# Designing a minibinder for a Mor family protein

The target is a Mor transcription activator family protein from Spartinivicinus.

Target sequence: MSIMNELTETIGEQAAIKLGQCLGGARLYIPRVIGKGHLITLAVGHEAANKIAARLSGQTIHFPTKNEFKELRNQLIRKEYINTKPSTGVSRADLVALKYALSRRQVFNIIGCRGRKIKISTSN

Starting binder sequence: SSDDDDDDDRIFAAFFPLAERHLKVDKAKLRELAKRADTDPQAREDYERLRDAVRDFEEWLERRRAENS

Modelled complex:
Amino acid sequence: MSIMNELTETIGEQAAIKLGQCLGGARLYIPRVIGKGHLITLAVGHEAANKIAARLSGQTIHFPTKNEFKELRNQLIRKEYINTKPSTGVSRADLVALKYALSRRQVFNIIGCRGRKIKISTSN
Amino acid sequence: SSDDDDDDDRIFAAFFPLAERHLKVDKAKLRELAKRADTDPQAREDYERLRDAVRDFEEWLERRRAENS
């Protein structure tokens, strides 16, 4: 099992993305107790940090690279955009952008569509 | 994407002082473990593990800072 899969199972994909934003590519020893002032707590919050300690303590973790976390984020964005139903007054792009703290333009860049279809056929 | 790069720089700038504090705390912990490492096998193991992690973290932090300079 990859460390990315271990992290997402332990703290969830959203917290894992935050962890990667702060600590992507770093190598950290995981203590038995991750205190309130620890880097991991500061990155993902106390609840998620406690879960990391419970599952991964006593190990040195080499976190996936920043780009690997960005690819995870982008995969989730593409999946959620496809699976989000349009609703009156709120676009799919806005819902996904809000969830991932990105601009609407960034979301469109990630999914490869700015008014174009998202399918195997190219738009034009 | 320059927007992703701008976000990375902002996040790192906010996180960097916390990372420096973390490094200082771990270096102090290494000094304390070193005092016991010759006589306590658990302290020896903890020392070696933390030493390697601190070295790797410091190298990562230096690379990240250089990318921002």

The structures and changes in binding described here are all predicted by computation rather than measured.

## The two binder helices and the target strand

Design 1. What does H22→G/D56→S, one mutation in each helix, do to the starting binder?

Prediction: The pair is computed to be unfavorable. Neither sequence can be placed reliably on the target, so contacts cannot explain the result. The starting binder remains the parent sequence, the best so far and the basis for the next design.

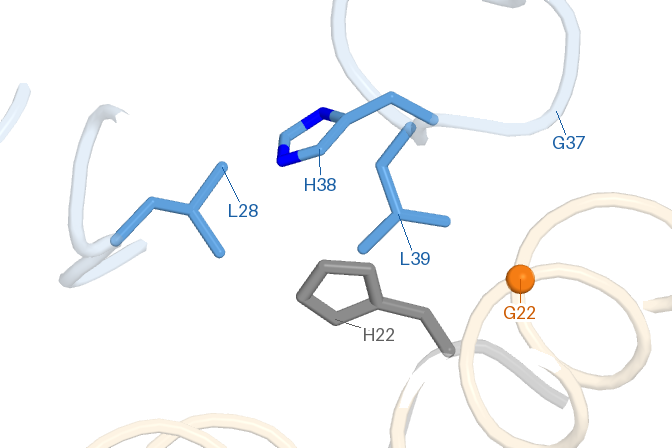
H22→G, with the old side chain in gray, the new residue in orange and target L28, G37, H38 and L39 in blue. Each close-up shows one of several predicted models, with close polar atoms joined by dashes; the description keeps to bonds found in a majority of the models.

Design 2. How does reversing two charges in helix 2, R49→D/D52→K, affect binding?

Prediction: This change is computed to be strongly favorable, and it becomes the parent sequence. The binder now has a defined position. Its D49 forms a salt bridge with target R32, hydrogen bonds to target Y29 and the R32 backbone, and rests against both residues and P31. Binder K52 also lies against target Y29. An aspartate probably suits a site where arginine would face another positive charge, though neither mutation is tested alone.

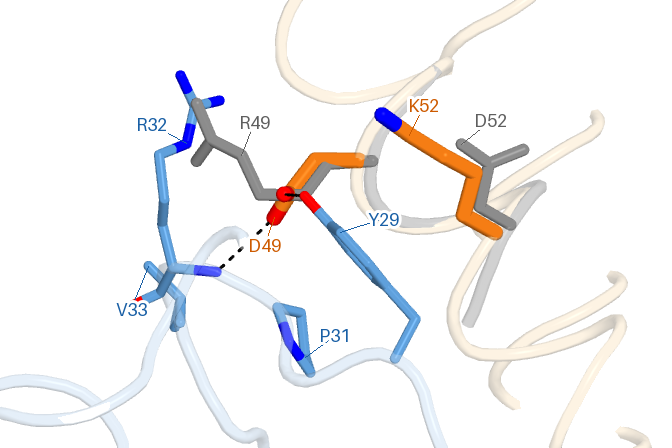
R49→D/D52→K beside target Y29, P31 and R32, with the old binder laid onto the new pose.

Design 3. What follows from D4→T/F15→R/L18→F in helix 1?

Prediction: The combination is computed to be strongly unfavorable and is dropped. Binder position 4 gives up a salt bridge to target R73 and contact with K70, and only grazes Q106. Binder F15 covers target C22, L39 and L42, whereas arginine reaches only C22. Position 18 loses its hold on target L42. Both charge pairing and hydrophobic packing appear to suffer.

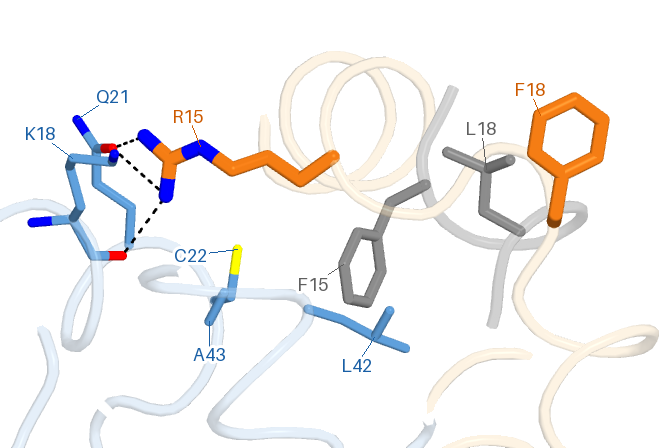
F15→R/L18→F near target C22, L42 and A43, with the old binder laid onto the new pose.

Design 4. How does D3→S/E45→P/D56→N compare with the parent sequence?

Prediction: It is computed to be unfavorable by a wide margin, so the parent sequence stays. Three salt bridges disappear: binder D3 to target R105, binder E45 to target R32 and, indirectly, binder E59 to target R27. Binder N56 keeps the aspartate's contacts with target L28 and Y29 and adds a hydrogen bond to the R27 backbone. The lost charge pairs may outweigh such gains, and proline may also distort helix 2.

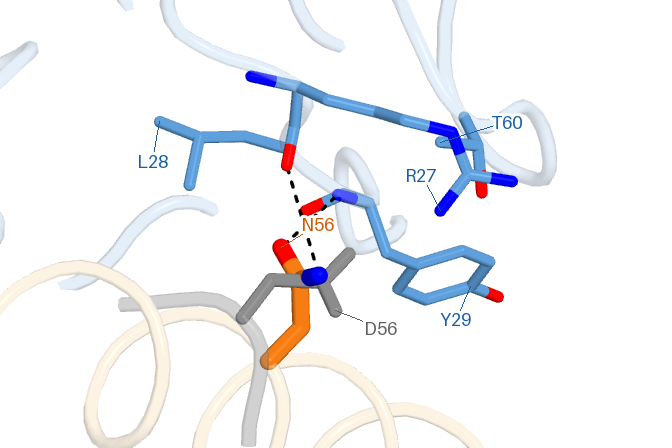
D56→N beside target R27, L28, Y29 and T60.

Design 5. What happens when D49→F/K52→V puts hydrophobic side chains opposite target Y29?

Prediction: The effect is computed to be large and unfavorable, and neither mutation is kept. Binder F49 still touches target Y29 but has none of the aspartate's hydrogen bonds or its salt bridge to R32. Binder V52 no longer holds against the tyrosine. This site seems to need polar partners as well as surface coverage.

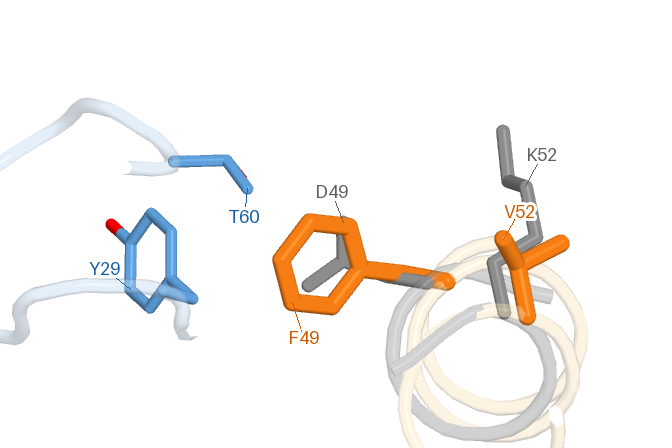
D49→F/K52→V near target Y29 and T60, with the old binder laid onto the new pose.

## The hydrophobic patch and its borders

Design 6. What is the effect of D3→S/A19→L/W60→P?

Prediction: These mutations are computed to be strongly unfavorable and are discarded. Binder W60 lies against target C22, L23, A26 and L39, and proline keeps none of those contacts. Binder S3 loses the salt bridge to target R105, and the whole binder shifts, although its L19 meets target L39 more fully than alanine does. Proline may disrupt helix 2, but its share of the loss is not isolated.

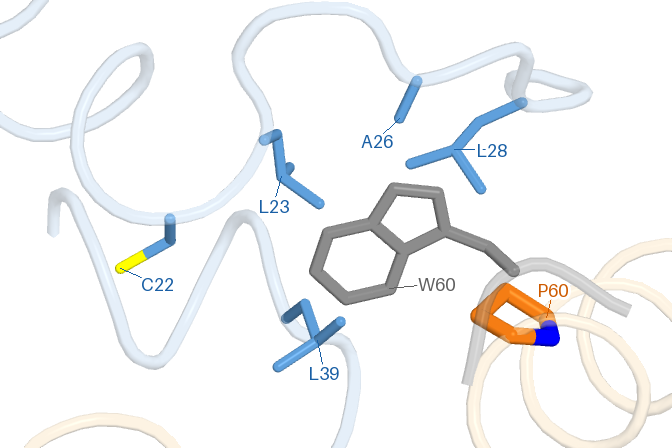
W60→P among target C22, L23, A26, L28 and L39.

Design 7. How does an exchange of hydrophobic side chains, L18→I/F57→M, fare?

Prediction: The exchange is computed to be favorable and enters the parent sequence. Binder I18 meets target L42, as leucine does. Binder M57 keeps the contact with target L39 and adds H38, while binder W60 picks up target G25. Flexible methionine may follow this surface better than a rigid ring, although isoleucine could contribute too.

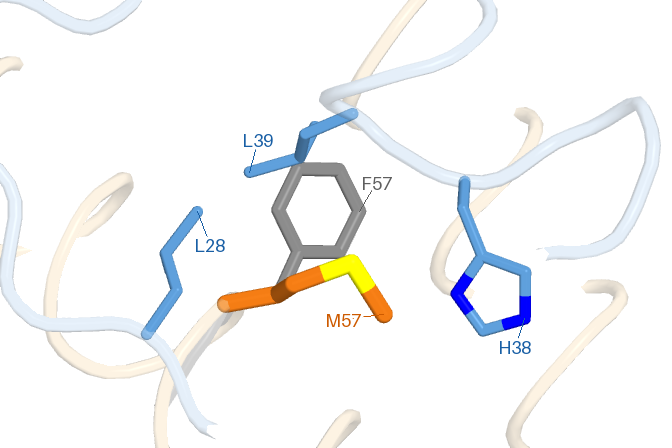
F57→M beside target L28, H38 and L39.

Design 8. Which way does V25→E/A53→S/W60→L move binding?

Prediction: Together they are computed to be favorable, and all three are carried forward. Binder L60 keeps target A26, trading the tryptophan's contacts with L23 and G25 for L28. Binder position 53 stays against target P31, position 25 has no lasting contact before or after, and binder H22 gains target G35. Leucine may fit the strand better, but these modest changes leave the cause uncertain.

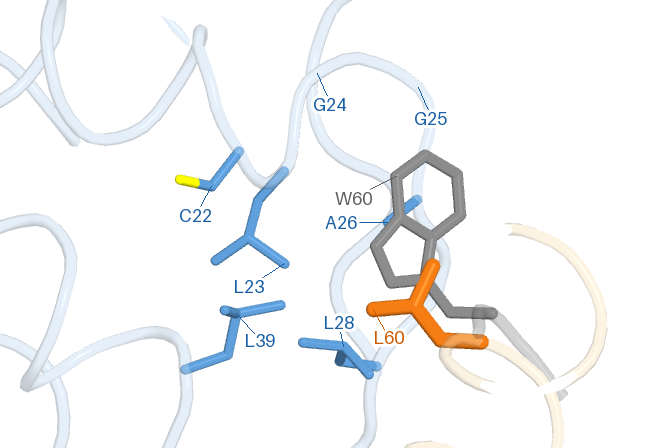
W60→L with nearby target residues including L23, G25, A26 and L28.

Design 9. What does D49→L/D56→E do along helix 2?

Prediction: It is computed to be strongly unfavorable and is set aside. The binder can no longer be placed with confidence. In the parent sequence, D49 hydrogen bonds to target Y29 and R32, while binder D56 pairs with target R27, touches L28 and hydrogen bonds to the Y29 backbone. Leucine's side chain cannot make polar bonds, and glutamate may be too long. Together with design 5, this suggests that D49 anchors the interface.

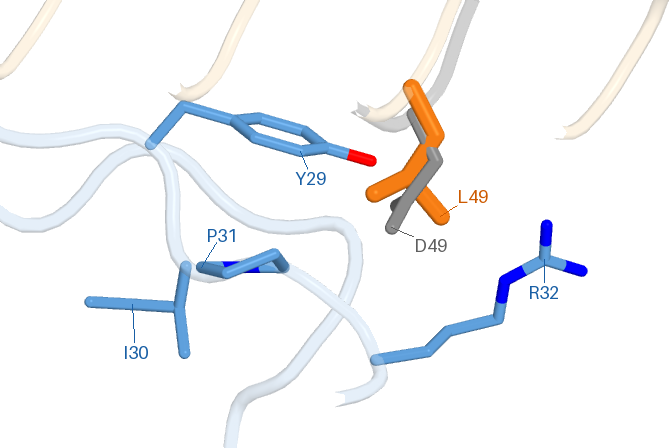
D49→L near target Y29, I30, P31 and R32, with the variant laid onto the earlier design's pose.

Design 10. How does the binder respond to I18→A/D56→N?

Prediction: The result is computed to be unfavorable, leaving the parent sequence in place. Binder A18 still touches target L42, with a smaller side chain. Binder N56 exchanges the salt bridge to target R27 for a hydrogen bond to its backbone. Despite some new contacts elsewhere, binder M57 loses target L28 and binder L60 loses target A26, so thinner hydrophobic packing is a plausible cause.

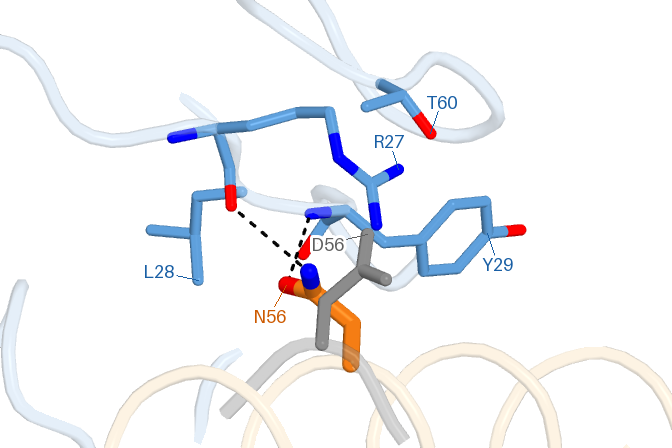
D56→N with target R27, L28, Y29 and T60.

## The edges of the interface

Design 11. What comes of replacing two acidic residues through D7→Y/E45→Q?

Prediction: The change is computed to be about neutral and is not adopted. Binder position 7 only brushes the target, at A101 and Q106 before and at Q21 and A101 afterward. Binder position 45 loses its backbone hydrogen bond to target R32, which suggests that this bond contributes little.

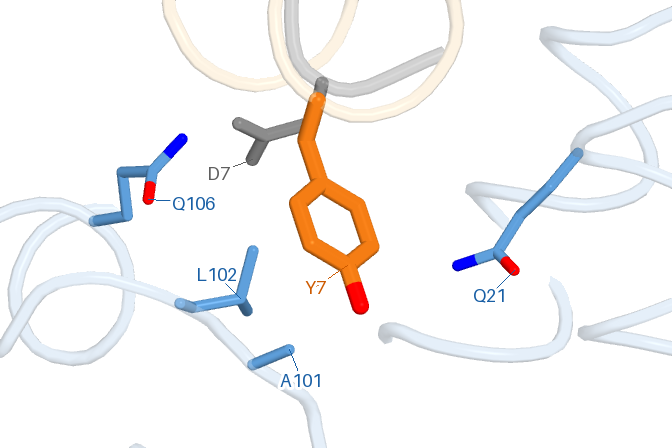
D7→Y near target Q21, A101, L102 and Q106.

Design 12. What does H22→L/S53→Q do beside the target loop containing G37?

Prediction: The pair is computed to be strongly unfavorable, and the parent sequence stands. Binder H22 lies along target G35, G37 and H38, while leucine touches G37 and L42. Binder Q53 leaves target P31 to contact H38 and hydrogen bond to the G37 backbone. Farther away, binder D5 loses its salt bridge to target K70, and binder D8 and F15 lose target Q21 and A43, respectively. Rearranging the loop contacts may unsettle helix 1 along its length.

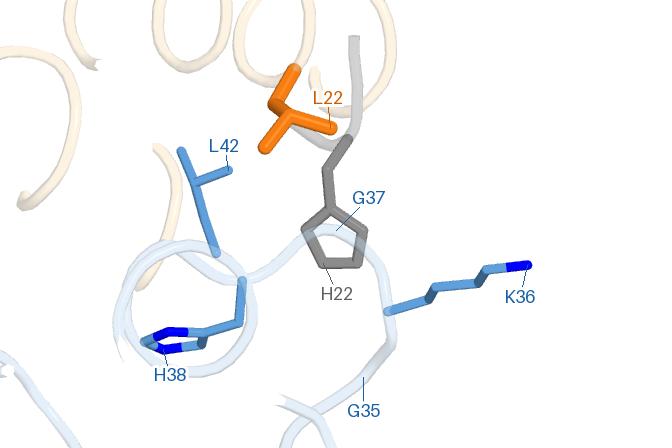
H22→L beside target G35, K36, G37, H38 and L42.

Design 13. Where does D7→E/R64→Q leave the binder?

Prediction: Binding is computed to be essentially unchanged, so neither mutation is retained. Binder E7 remains marginal, just grazing target Q21. Binder Q64 loses the arginine's hydrogen bond to the target C22 backbone but also removes a positive charge near target K66. These effects may cancel, or both may be small.

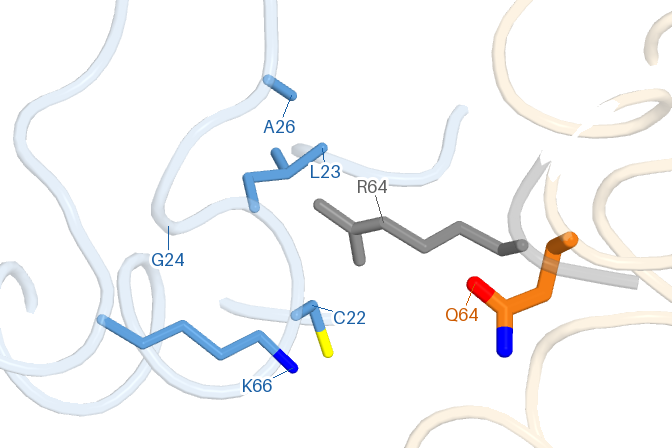
R64→Q near target C22, L23, G24, A26 and K66.

Design 14. How does D4→E/D7→T play out near the binder's N terminus?

Prediction: This is computed to be roughly neutral, and the parent sequence is kept. Binder E4 preserves the salt bridge to target R73 while losing contact with K70, and binder T7 makes no stable contact. The charge at position 4 may matter more than the side chain's length.

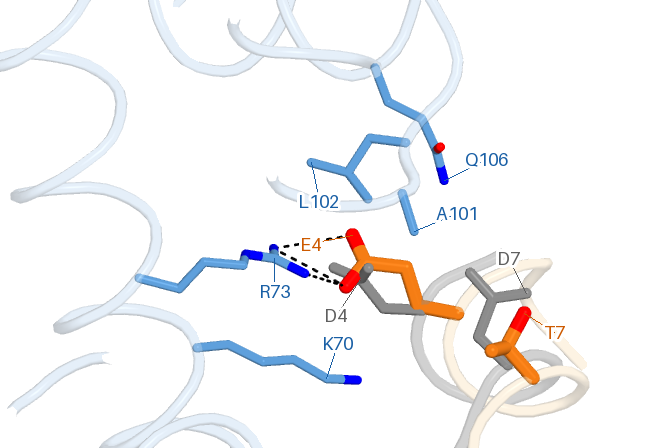
D4→E/D7→T with target K70, R73, A101, L102 and Q106.

## The center of the interface

Design 15. What results from F15→K/D56→S?

Prediction: The combination is computed to be neither favorable nor unfavorable and is not carried forward. Binder K15 retains target C22, L39 and L42, presumably through its long hydrocarbon stem, and loses only A43. Binder S56 gives up the salt bridge to target R27 but keeps the L28 contact and the hydrogen bond to the Y29 backbone. New packing, of binder S56 on target Y29 and binder L60 on target L39, may offset the losses.

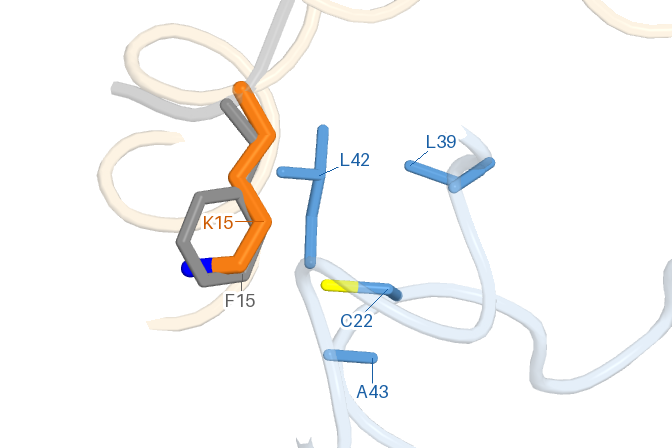
F15→K among target C22, L39, L42 and A43.

Design 16. What happens with an added charge reversal, in F15→K/E45→K/D56→S?

Prediction: Computed binding is again level with the parent sequence, which stays. Binder K15 and S56 behave as in design 15. Binder K45 loses the backbone hydrogen bond to target R32 and finds no other partner, supporting the inference that position 45 is peripheral.

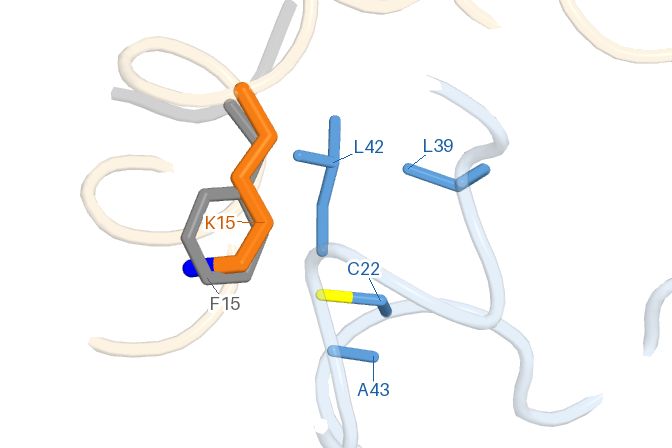
F15→K in the triple mutant, beside target C22, L39, L42 and A43.

## What this target wants from a binder

Design 8 is the best overall, with far better predicted binding than the start and a confidently modelled interface. It carries L18→I/V25→E/R49→D/D52→K/A53→S/F57→M/W60→L.

Final binder sequence: SSDDDDDDDRIFAAFFPIAERHLKEDKAKLRELAKRADTDPQAREDYEDLRKSVRDMEELLERRRAENS

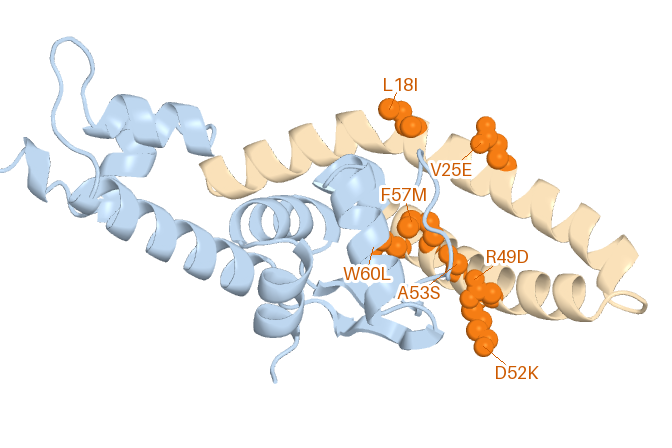
The final complex, with the target in pale blue, the binder in pale orange and side chains that differ from the start as orange spheres.

The predictions favor a polar anchor on helix 2, with binder D49 engaging target Y29 and R32 and binder K52 lying against the tyrosine. Binder position 56 suits aspartate, which bonds to the target strand's backbone. Its charge appears dispensable, since serine is tolerated alongside K15, yet every combination containing asparagine or glutamate there fares worse.

Beside this anchor, they favor medium-sized hydrophobic side chains, with binder I18 on target L42 and binder M57 and L60 over target A26, L28 and L39. Binder position 15 seems to need a side chain spanning target C22, L39 and L42, as phenylalanine and lysine do. At the edges, they favor binder H22 along the target loop, a small residue at binder position 53, and acidic binder residues at 4, 5 and 8 facing target K70 and R73. Binder positions 7, 45 and 64 allow some variety.

The predictions argue against hydrophobic replacements for binder D49, proline within helix 2, and changes that pull helix 1 off target L42 or the basic patch. Because every design combines mutations, these preferences for single positions remain inferences.